# A nanobody against an alpha-D-phosphohexomutase C-terminal domain

The surface covered by this nanobody was a sheet of strands bordered by loops, mixing charged and aromatic side chains. It belonged to a bacterial alpha-D-phosphohexomutase C-terminal domain-containing protein. All structures and binding effects described here came from a prediction model, not from laboratory tests.

Target sequence: MTAKLGNPIYQRIDAPATPEQKDRLKKLSPDDVTATTLAGDAITAKLTKAPGNQAAIGGLKVTTAEGWFAARPSGTENVYKIYAESFKDEAHLQAIFTEAEAIVTSALG

Starting nanobody: QVQLVESGGALVQPGGSLRLSCAASGFIVRDYNSRWYRQAPGKEREWVAGMLSITGRTSYEDSVKGRFTISRDDARNTVYLQMNSLKPEDTAVYYCNVGDFDSYWGQGTQVTVSS

Predicted starting complex, target first:
């Protein structure tokens, strides 16, 4: 095994959310996201709809060249879920989760 | 109805090549991250290769770098894994996985590398 990441790291975490916060997360706009970087990498896209068919994501997806996160409300629990994947390493993945929570918190107002 | 169907698995000799296909229906694969996994008998499923949806950036498990290439054909809505210089240790069922929040799996396709 080399010192560099040999595979992506993919995980999910839950964060507390009221029904009101869950509703706002479903309705976010890319403009509600003011960050320009994620975990040290430039943001390449901020999405609330799938580009190929314009279907609503039901949340927010933010991408960089080295990873991404996506956040959406739980249908059944008072939480929202953050999914993330990093093509760098576990430390980079942890940074994505930390910054994703901050980005979502800021966007929800 | 979302569906992923892998194909292309076969019995090949060491040093041979195969291309696996993962044809999707019910969604557009370009919009989502794509991955290939494999599982040898009695072992845990392991990640092999991945492709990020927007940028198209690829990454590979160390033992397959330089031999395997993940790609996609947006017109055919299909993800591929080109496997060159195959070795007996590449013997496994190969699975396609596509998605972000929820992800979907194909049924798997068997690759066997043996003389």
């Amino acid at each position: 095994m080399t010192a560099k990441l040999g595979n992506p790291i993919y995980q999910r975490i839950d964060a507390p959310a009221t029904p009101e916060q869950k509703d706002r997360l479903k309705k976010l706009s890319p403009d509600d996201v003011t960050a320009t970087t994620l975990a040290g990498d430039a943001i390449t896209a901020k999405l609330t709809k799938a580009p190929g068919n314009q279907a609503a994501i039901g949340g927010l997806k933010v991408t960089t060249a080295e990873g991404w996160f996506a956040a959406r409300p739980s249908g059944t629990e008072n939480v929202y879920k953050i999914y993330a994947e990093s093509f760098k390493d576990e430390a980079h993945l942890q940074a994505i989760f930390t910054e994703a929570e901050a980005i979502v918190t800021s966007a929800l107002g | 109805q979302v569906q992923l169907v892998e194909s292309g698995g076969a019995l090949v000799q060491p040093g041979g090549s195969l291309r696996l296909s993962c044809a999707a229906s019910g969604f557009i694969v370009r919009d989502y991250n794509s991955r290939w996994y494999r599982q040898a008998p009695g072992k845990e499923r392991e990640w092999v290769a991945g492709m990020l949806s927007i940028t198209g950036r690829t990454s590979y498990e160390d033992s397959v770098k330089g031999r395997f290439t993940i790609s996609r054909d947006d017109a055919r809505n299909t993800v591929y894994l080109q496997m060159n210089s195959l070795k007996p240790e590449d013997t496994a069922v190969y699975y396609c996985n596509v998605g972000d929040f929820d992800s979907y799996w194909g049924q798997g396709t068997q690759v066997t590398v043996s003389s």

Numbering ran sequentially along each chain, without an antibody scheme. A script chose the mutations, always in the binder, and each candidate was compared with the parent sequence, the best design up to that point.

## The central strands

The first candidate was N33A+S53D. Asn33 in CDR1 had rested on target Trp68, and Ser53 in CDR2 had hydrogen-bonded to target Lys61. By the model's reckoning, this was a stronger binder, and it became the parent sequence. Ala33 only grazed target Trp68 and Glu85, while Asp53 formed a salt bridge with Lys61. Charge pairing may have helped, but neither mutation was tested alone.

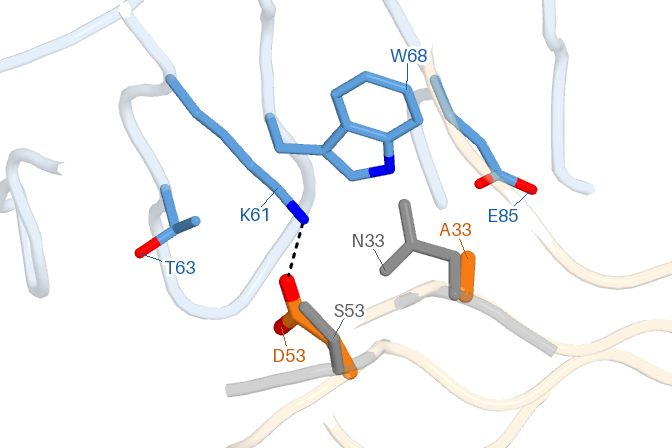
N33A+S53D near target Lys61, Trp68 and Glu85, with old side chains gray, new ones orange and target residues blue. Throughout, dashed lines are the polar contacts of just the one model drawn; a bond that most other predictions lack is treated as absent in the text.

Next came I54G+F101Y. Ile54 in CDR2 had brushed target Pro51, while Phe101 in CDR3 had lain against target Ile57, Ala70, Ala71, Arg72 and Tyr83, with a backbone hydrogen bond to the last. The predicted grip tightened, and both mutations were kept. Gly54 made no lasting contact, Tyr101 retained Ile57, Arg72 and Tyr83, and binder Asp102 lost its salt bridge to Arg72. These contacts did not explain the gain.

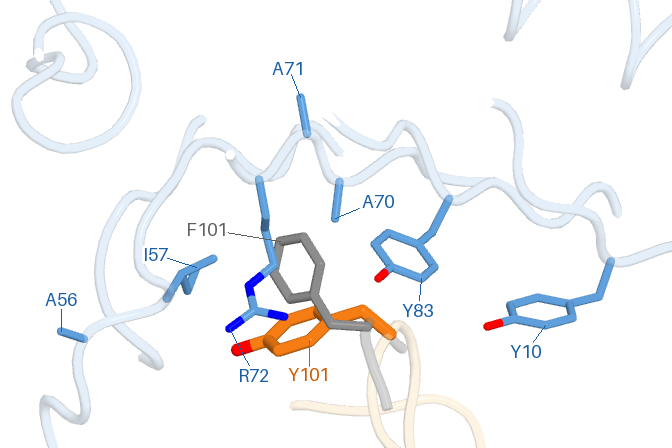
F101Y beside target Ile57, Arg72 and Tyr83.

## The acidic patch and flanking loops

R57E+S59Y changed CDR2, where Arg57 had formed a salt bridge with target Glu66 and both residues had leaned on target Phe87. Binding was expected to fall sharply. The model could not place the candidate reliably. A glutamate facing Glu66 probably brought repulsion, although the bulky tyrosine may also have interfered.

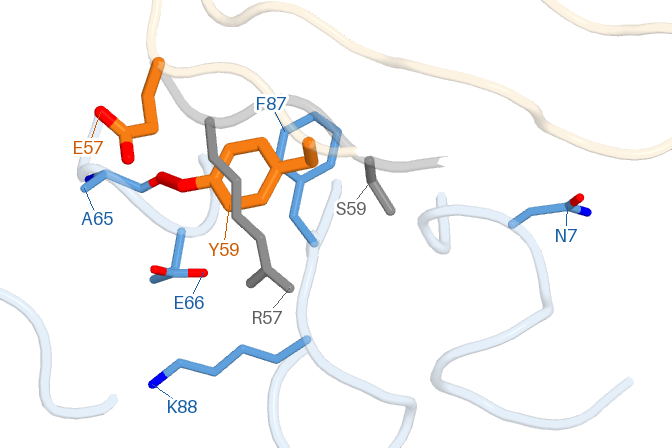
R57E+S59Y near target Glu66 and Phe87.

D31M replaced a CDR1 aspartate that had touched target Ala50 and Pro51, hydrogen-bonded to the backbone of target Gly52, and used its own backbone to bond with target Lys61. This candidate was predicted to bind far less tightly, and no dependable pose emerged. The loop probably needed a short hydrogen-bond acceptor, a role methionine fills poorly.

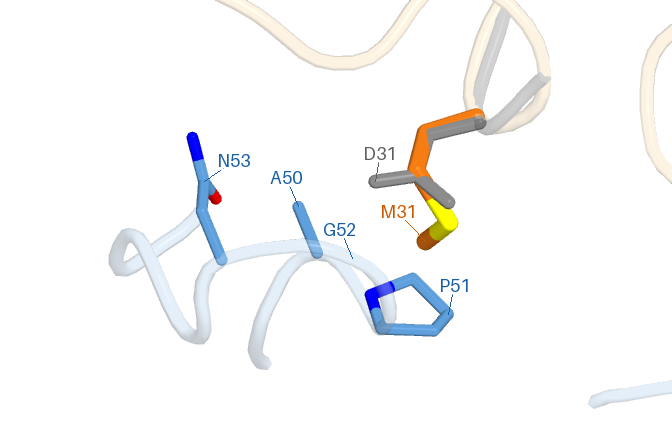
D31M laid onto the earlier design's pose, near target Ala50, Pro51 and Gly52.

R35Y+R57I exchanged the arginines that had paired with target Glu85 and Glu66, respectively. The model flagged a possible large loss of affinity and offered no trustworthy arrangement. Removing both positive charges plausibly left the acidic patch without partners.

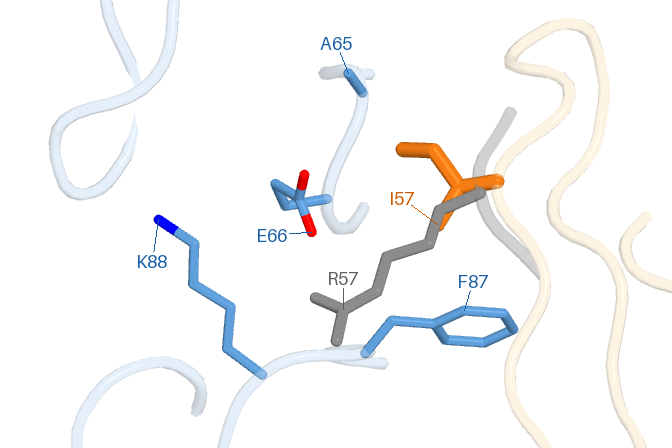
R57I laid onto the earlier design's pose, near target Glu66 and Phe87.

## CDR3 and the neighbouring loops

In D100V+Y101M, the outgoing Asp100 had made a salt bridge with target Lys61, packing with Trp68 and a backbone hydrogen bond to Tyr10. Tyr101 had covered target Ile57, Arg72 and Tyr83. The model judged this a weaker binder. Val100 kept the same neighbours without the charge pair, Met101 added Ala70, and binder Asp102 regained Arg72. The missing charge beside Lys61 was a plausible cause.

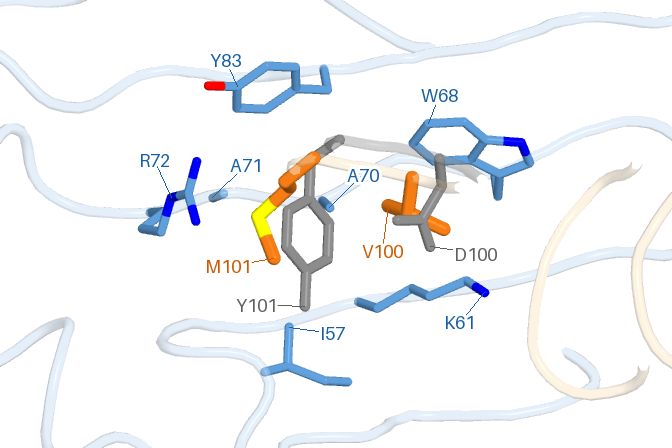
D100V+Y101M near target Lys61, Trp68, Arg72 and Tyr83.

D31P+R57S altered the binder's contacts with the target's Gly52 loop and with Glu66 and Phe87. The computed grip loosened greatly, leaving no credible pose. Proline lacks both a side-chain acceptor and a backbone NH, and serine has no charge, so either could have been responsible.

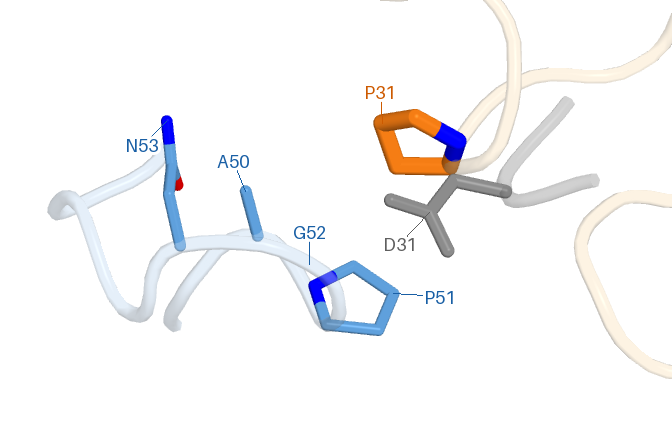
D31P beside target Pro51 and Gly52.

R35K+Y101N replaced the partner of target Glu85 and the ring lying on target Ile57, Arg72 and Tyr83. Binding was expected to drop steeply, and the binder's position became uncertain. Lysine kept the charge but not arginine's hydrogen-bonding geometry, while asparagine offered little nonpolar surface. Their effects could not be separated.

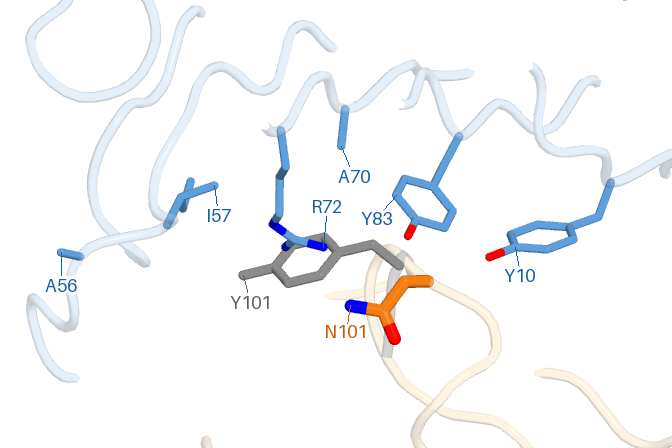
Y101N near target Ile57, Arg72 and Tyr83.

G50R+R57S involved binder Gly50, which had only skimmed target Phe87, and Arg57, the partner of target Glu66. The prediction was for much weaker binding, with no convincing complex. A new arginine elsewhere in CDR2 apparently could not substitute for Arg57, and may have crowded the interface.

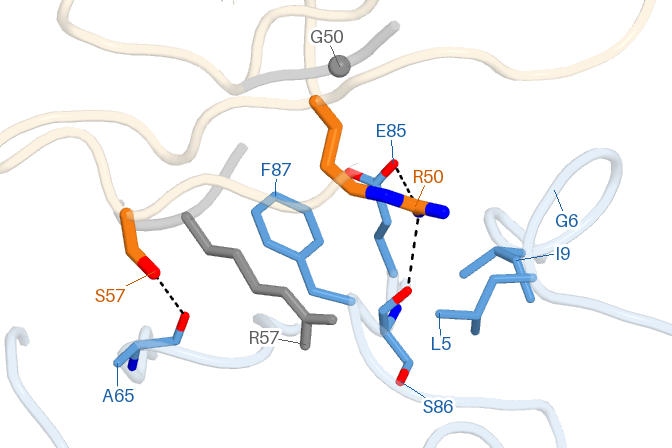
G50R+R57S near target Glu85, Ser86 and Phe87.

A33N+Y101F restored two starting residues where Ala33 had grazed target Glu85 and Tyr101 had met target Ile57, Arg72 and Tyr83. The calculation signalled a possible major loss of affinity. Asn33 recovered target Trp68, Phe101 recovered Ala70 and Ala71, and Asp102 paired with Arg72. However, the pose shifted and binder Leu52 left target Glu66, suggesting that extra local contacts came with a poorer overall fit.

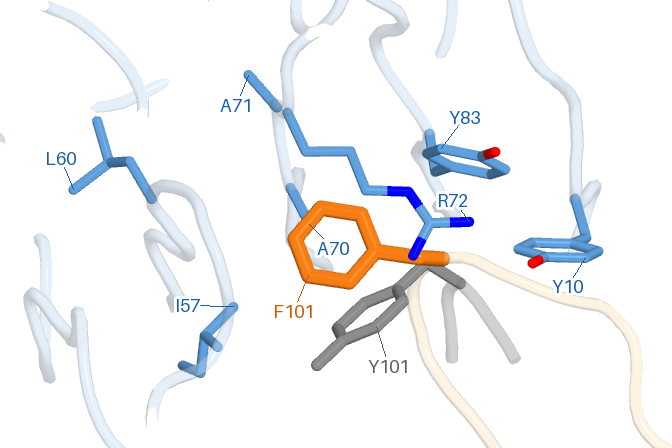
Y101F near target Ala70, Ala71, Arg72 and Tyr83.

D100T changed only the aspartate that had contacted target Lys61, Trp68 and Tyr10. By the model's estimate, it was a weaker binder. Thr100 kept those neighbours, but its salt bridge to Lys61 became a hydrogen bond. Binder Tyr101 gained a hydrogen bond to the backbone of target Ile57, and Asp102 regained Arg72, without making up the difference. As with valine, the result suggested that position 100 needed negative charge.

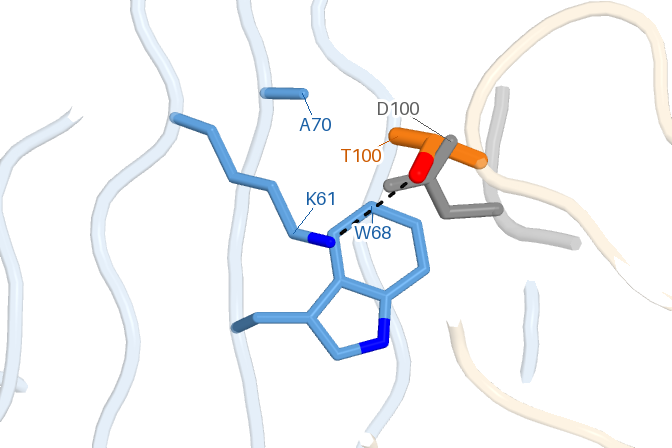
D100T beside target Lys61 and Trp68.

## The edges of CDR1 and CDR2

F27R replaced a CDR1 ring that had scarcely reached target Asn53. The predicted grip stayed about the same, and the parent sequence was retained. Arg27 found no stable partner, so this position probably contributed little.

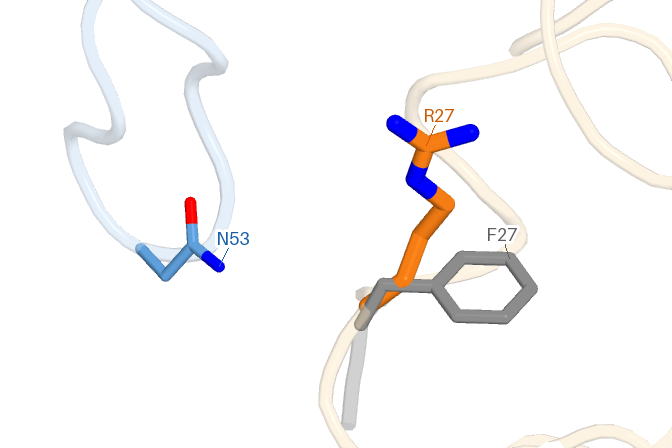
F27R near target Asn53.

In L52R+Y101F, the outgoing Leu52 had lain against target Glu66, Gly67 and Phe87, and Tyr101 against target Ile57, Arg72 and Tyr83. Binding was expected to decrease greatly. Arg52 kept Phe87 and hydrogen-bonded to the backbone of target Thr64, while Phe101 added Ala70 and Ala71. Binder Arg35 reached target Tyr10 and Asp102 paired with Arg72, but the pose moved. Both shifted candidates carried Y101F, which cast suspicion on it without isolating it.

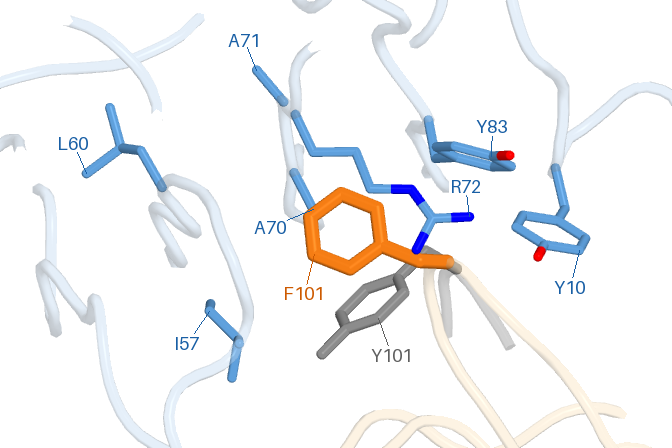
Y101F among target Ile57, Ala70, Arg72 and Tyr83.

L52N changed that same leucine alone, at target Glu66, Gly67 and Phe87. The candidate was predicted to bind more tightly and became the parent sequence. Asn52 kept Phe87 and hydrogen-bonded to the backbones of target Thr64 and Ala65. Binder Ala33 reached Phe87, while Asp53 lost its salt bridge to target Lys61. A short amide probably suited the exposed backbone better than leucine did.

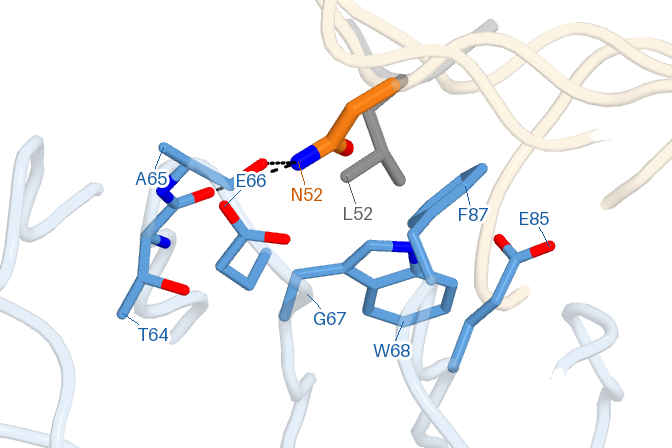
L52N beside target Thr64, Ala65 and Phe87.

## The patch around target Arg72 and Tyr83

Y101L replaced the ring that had rested on target Ile57, Arg72 and Tyr83. The model indicated a possible affinity gain, and the mutation was carried forward. Leu101 sat against target Ala70, Arg72 and Tyr83, binder Asp102 recovered its salt bridge, and Ala33 left target Phe87. Leucine's shape probably suited this patch, since the same salt bridge had also appeared in weaker candidates.

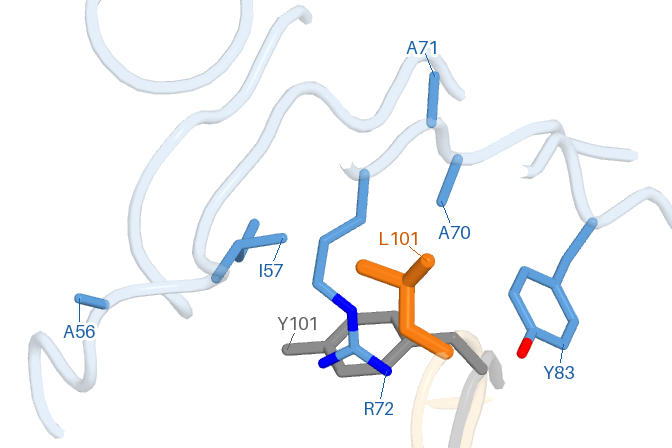
Y101L against target Ala70, Arg72 and Tyr83.

L101P exchanged the leucine lying on target Ala70, Arg72 and Tyr83. The model rated it a weaker binder. Pro101 added target Ile57, Trp68 and a backbone hydrogen bond to Tyr10, but binder Asp100 lost its packing against Lys61. The rigid ring may have strained CDR3.

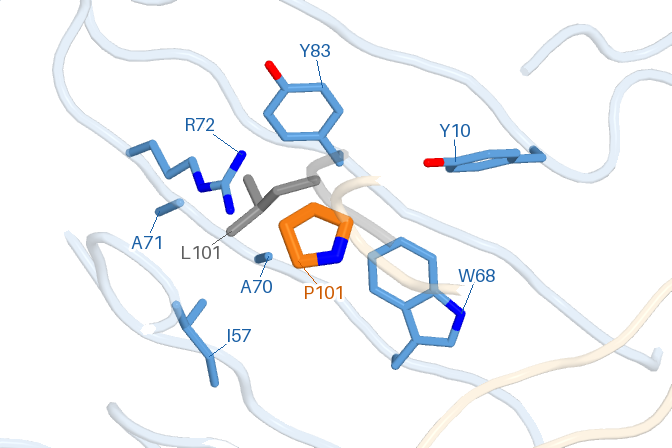
L101P near target Tyr10, Trp68, Arg72 and Tyr83.

R35V+L101D replaced Arg35, which had touched target Tyr10 and paired with Glu85, and Leu101, on target Ala70, Arg72 and Tyr83. The modelled grip weakened drastically, and no reliable pose was found. Losing the salt bridge or putting charge on a largely nonpolar patch could each explain this.

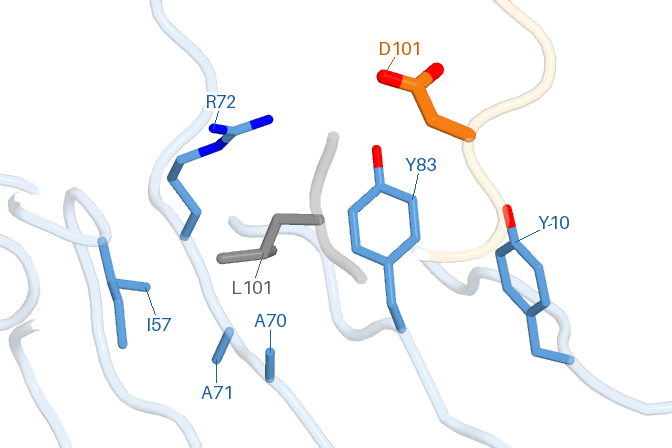
L101D laid onto the earlier design's pose, near target Ala70, Arg72 and Tyr83.

## The whole interface

The best design was the Y101L candidate, carrying N33A+L52N+S53D+I54G+F101L relative to the start. It was predicted to bind far better than the starting nanobody, with a confidently modelled interface.

Final nanobody: QVQLVESGGALVQPGGSLRLSCAASGFIVRDYASRWYRQAPGKEREWVAGMNDGTGRTSYEDSVKGRFTISRDDARNTVYLQMNSLKPEDTAVYYCNVGDLDSYWGQGTQVTVSS

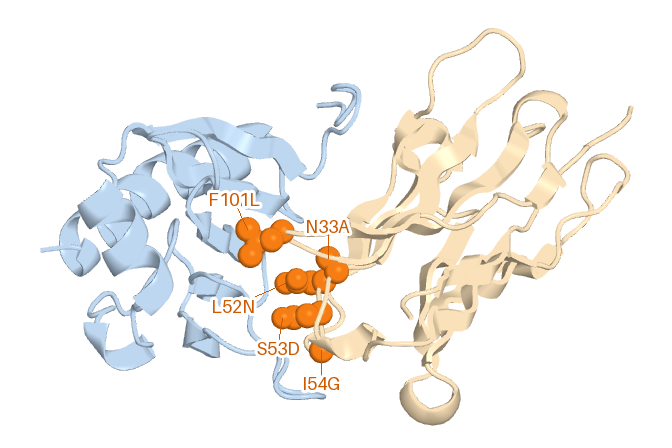
The final complex, with the target pale blue, the binder pale orange and side chains that differ from the start as orange spheres.

The predictions favored aspartate at binder position 31 for the target's Gly52 backbone, and at position 100 for target Lys61. They favored a short amide at binder position 52 for the Thr64 and Ala65 backbone, and leucine at 101 for target Ala70, Arg72 and Tyr83, with Asp102 alongside. Binder Arg35 and Arg57, facing target Glu85 and Glu66, appeared worth preserving, although each was changed only in paired mutations. Binder position 27 mattered little.

The predictions argued against removing those charge pairs, placing methionine at binder position 31 or proline at 101, and choosing a side chain merely because it touched more of the target.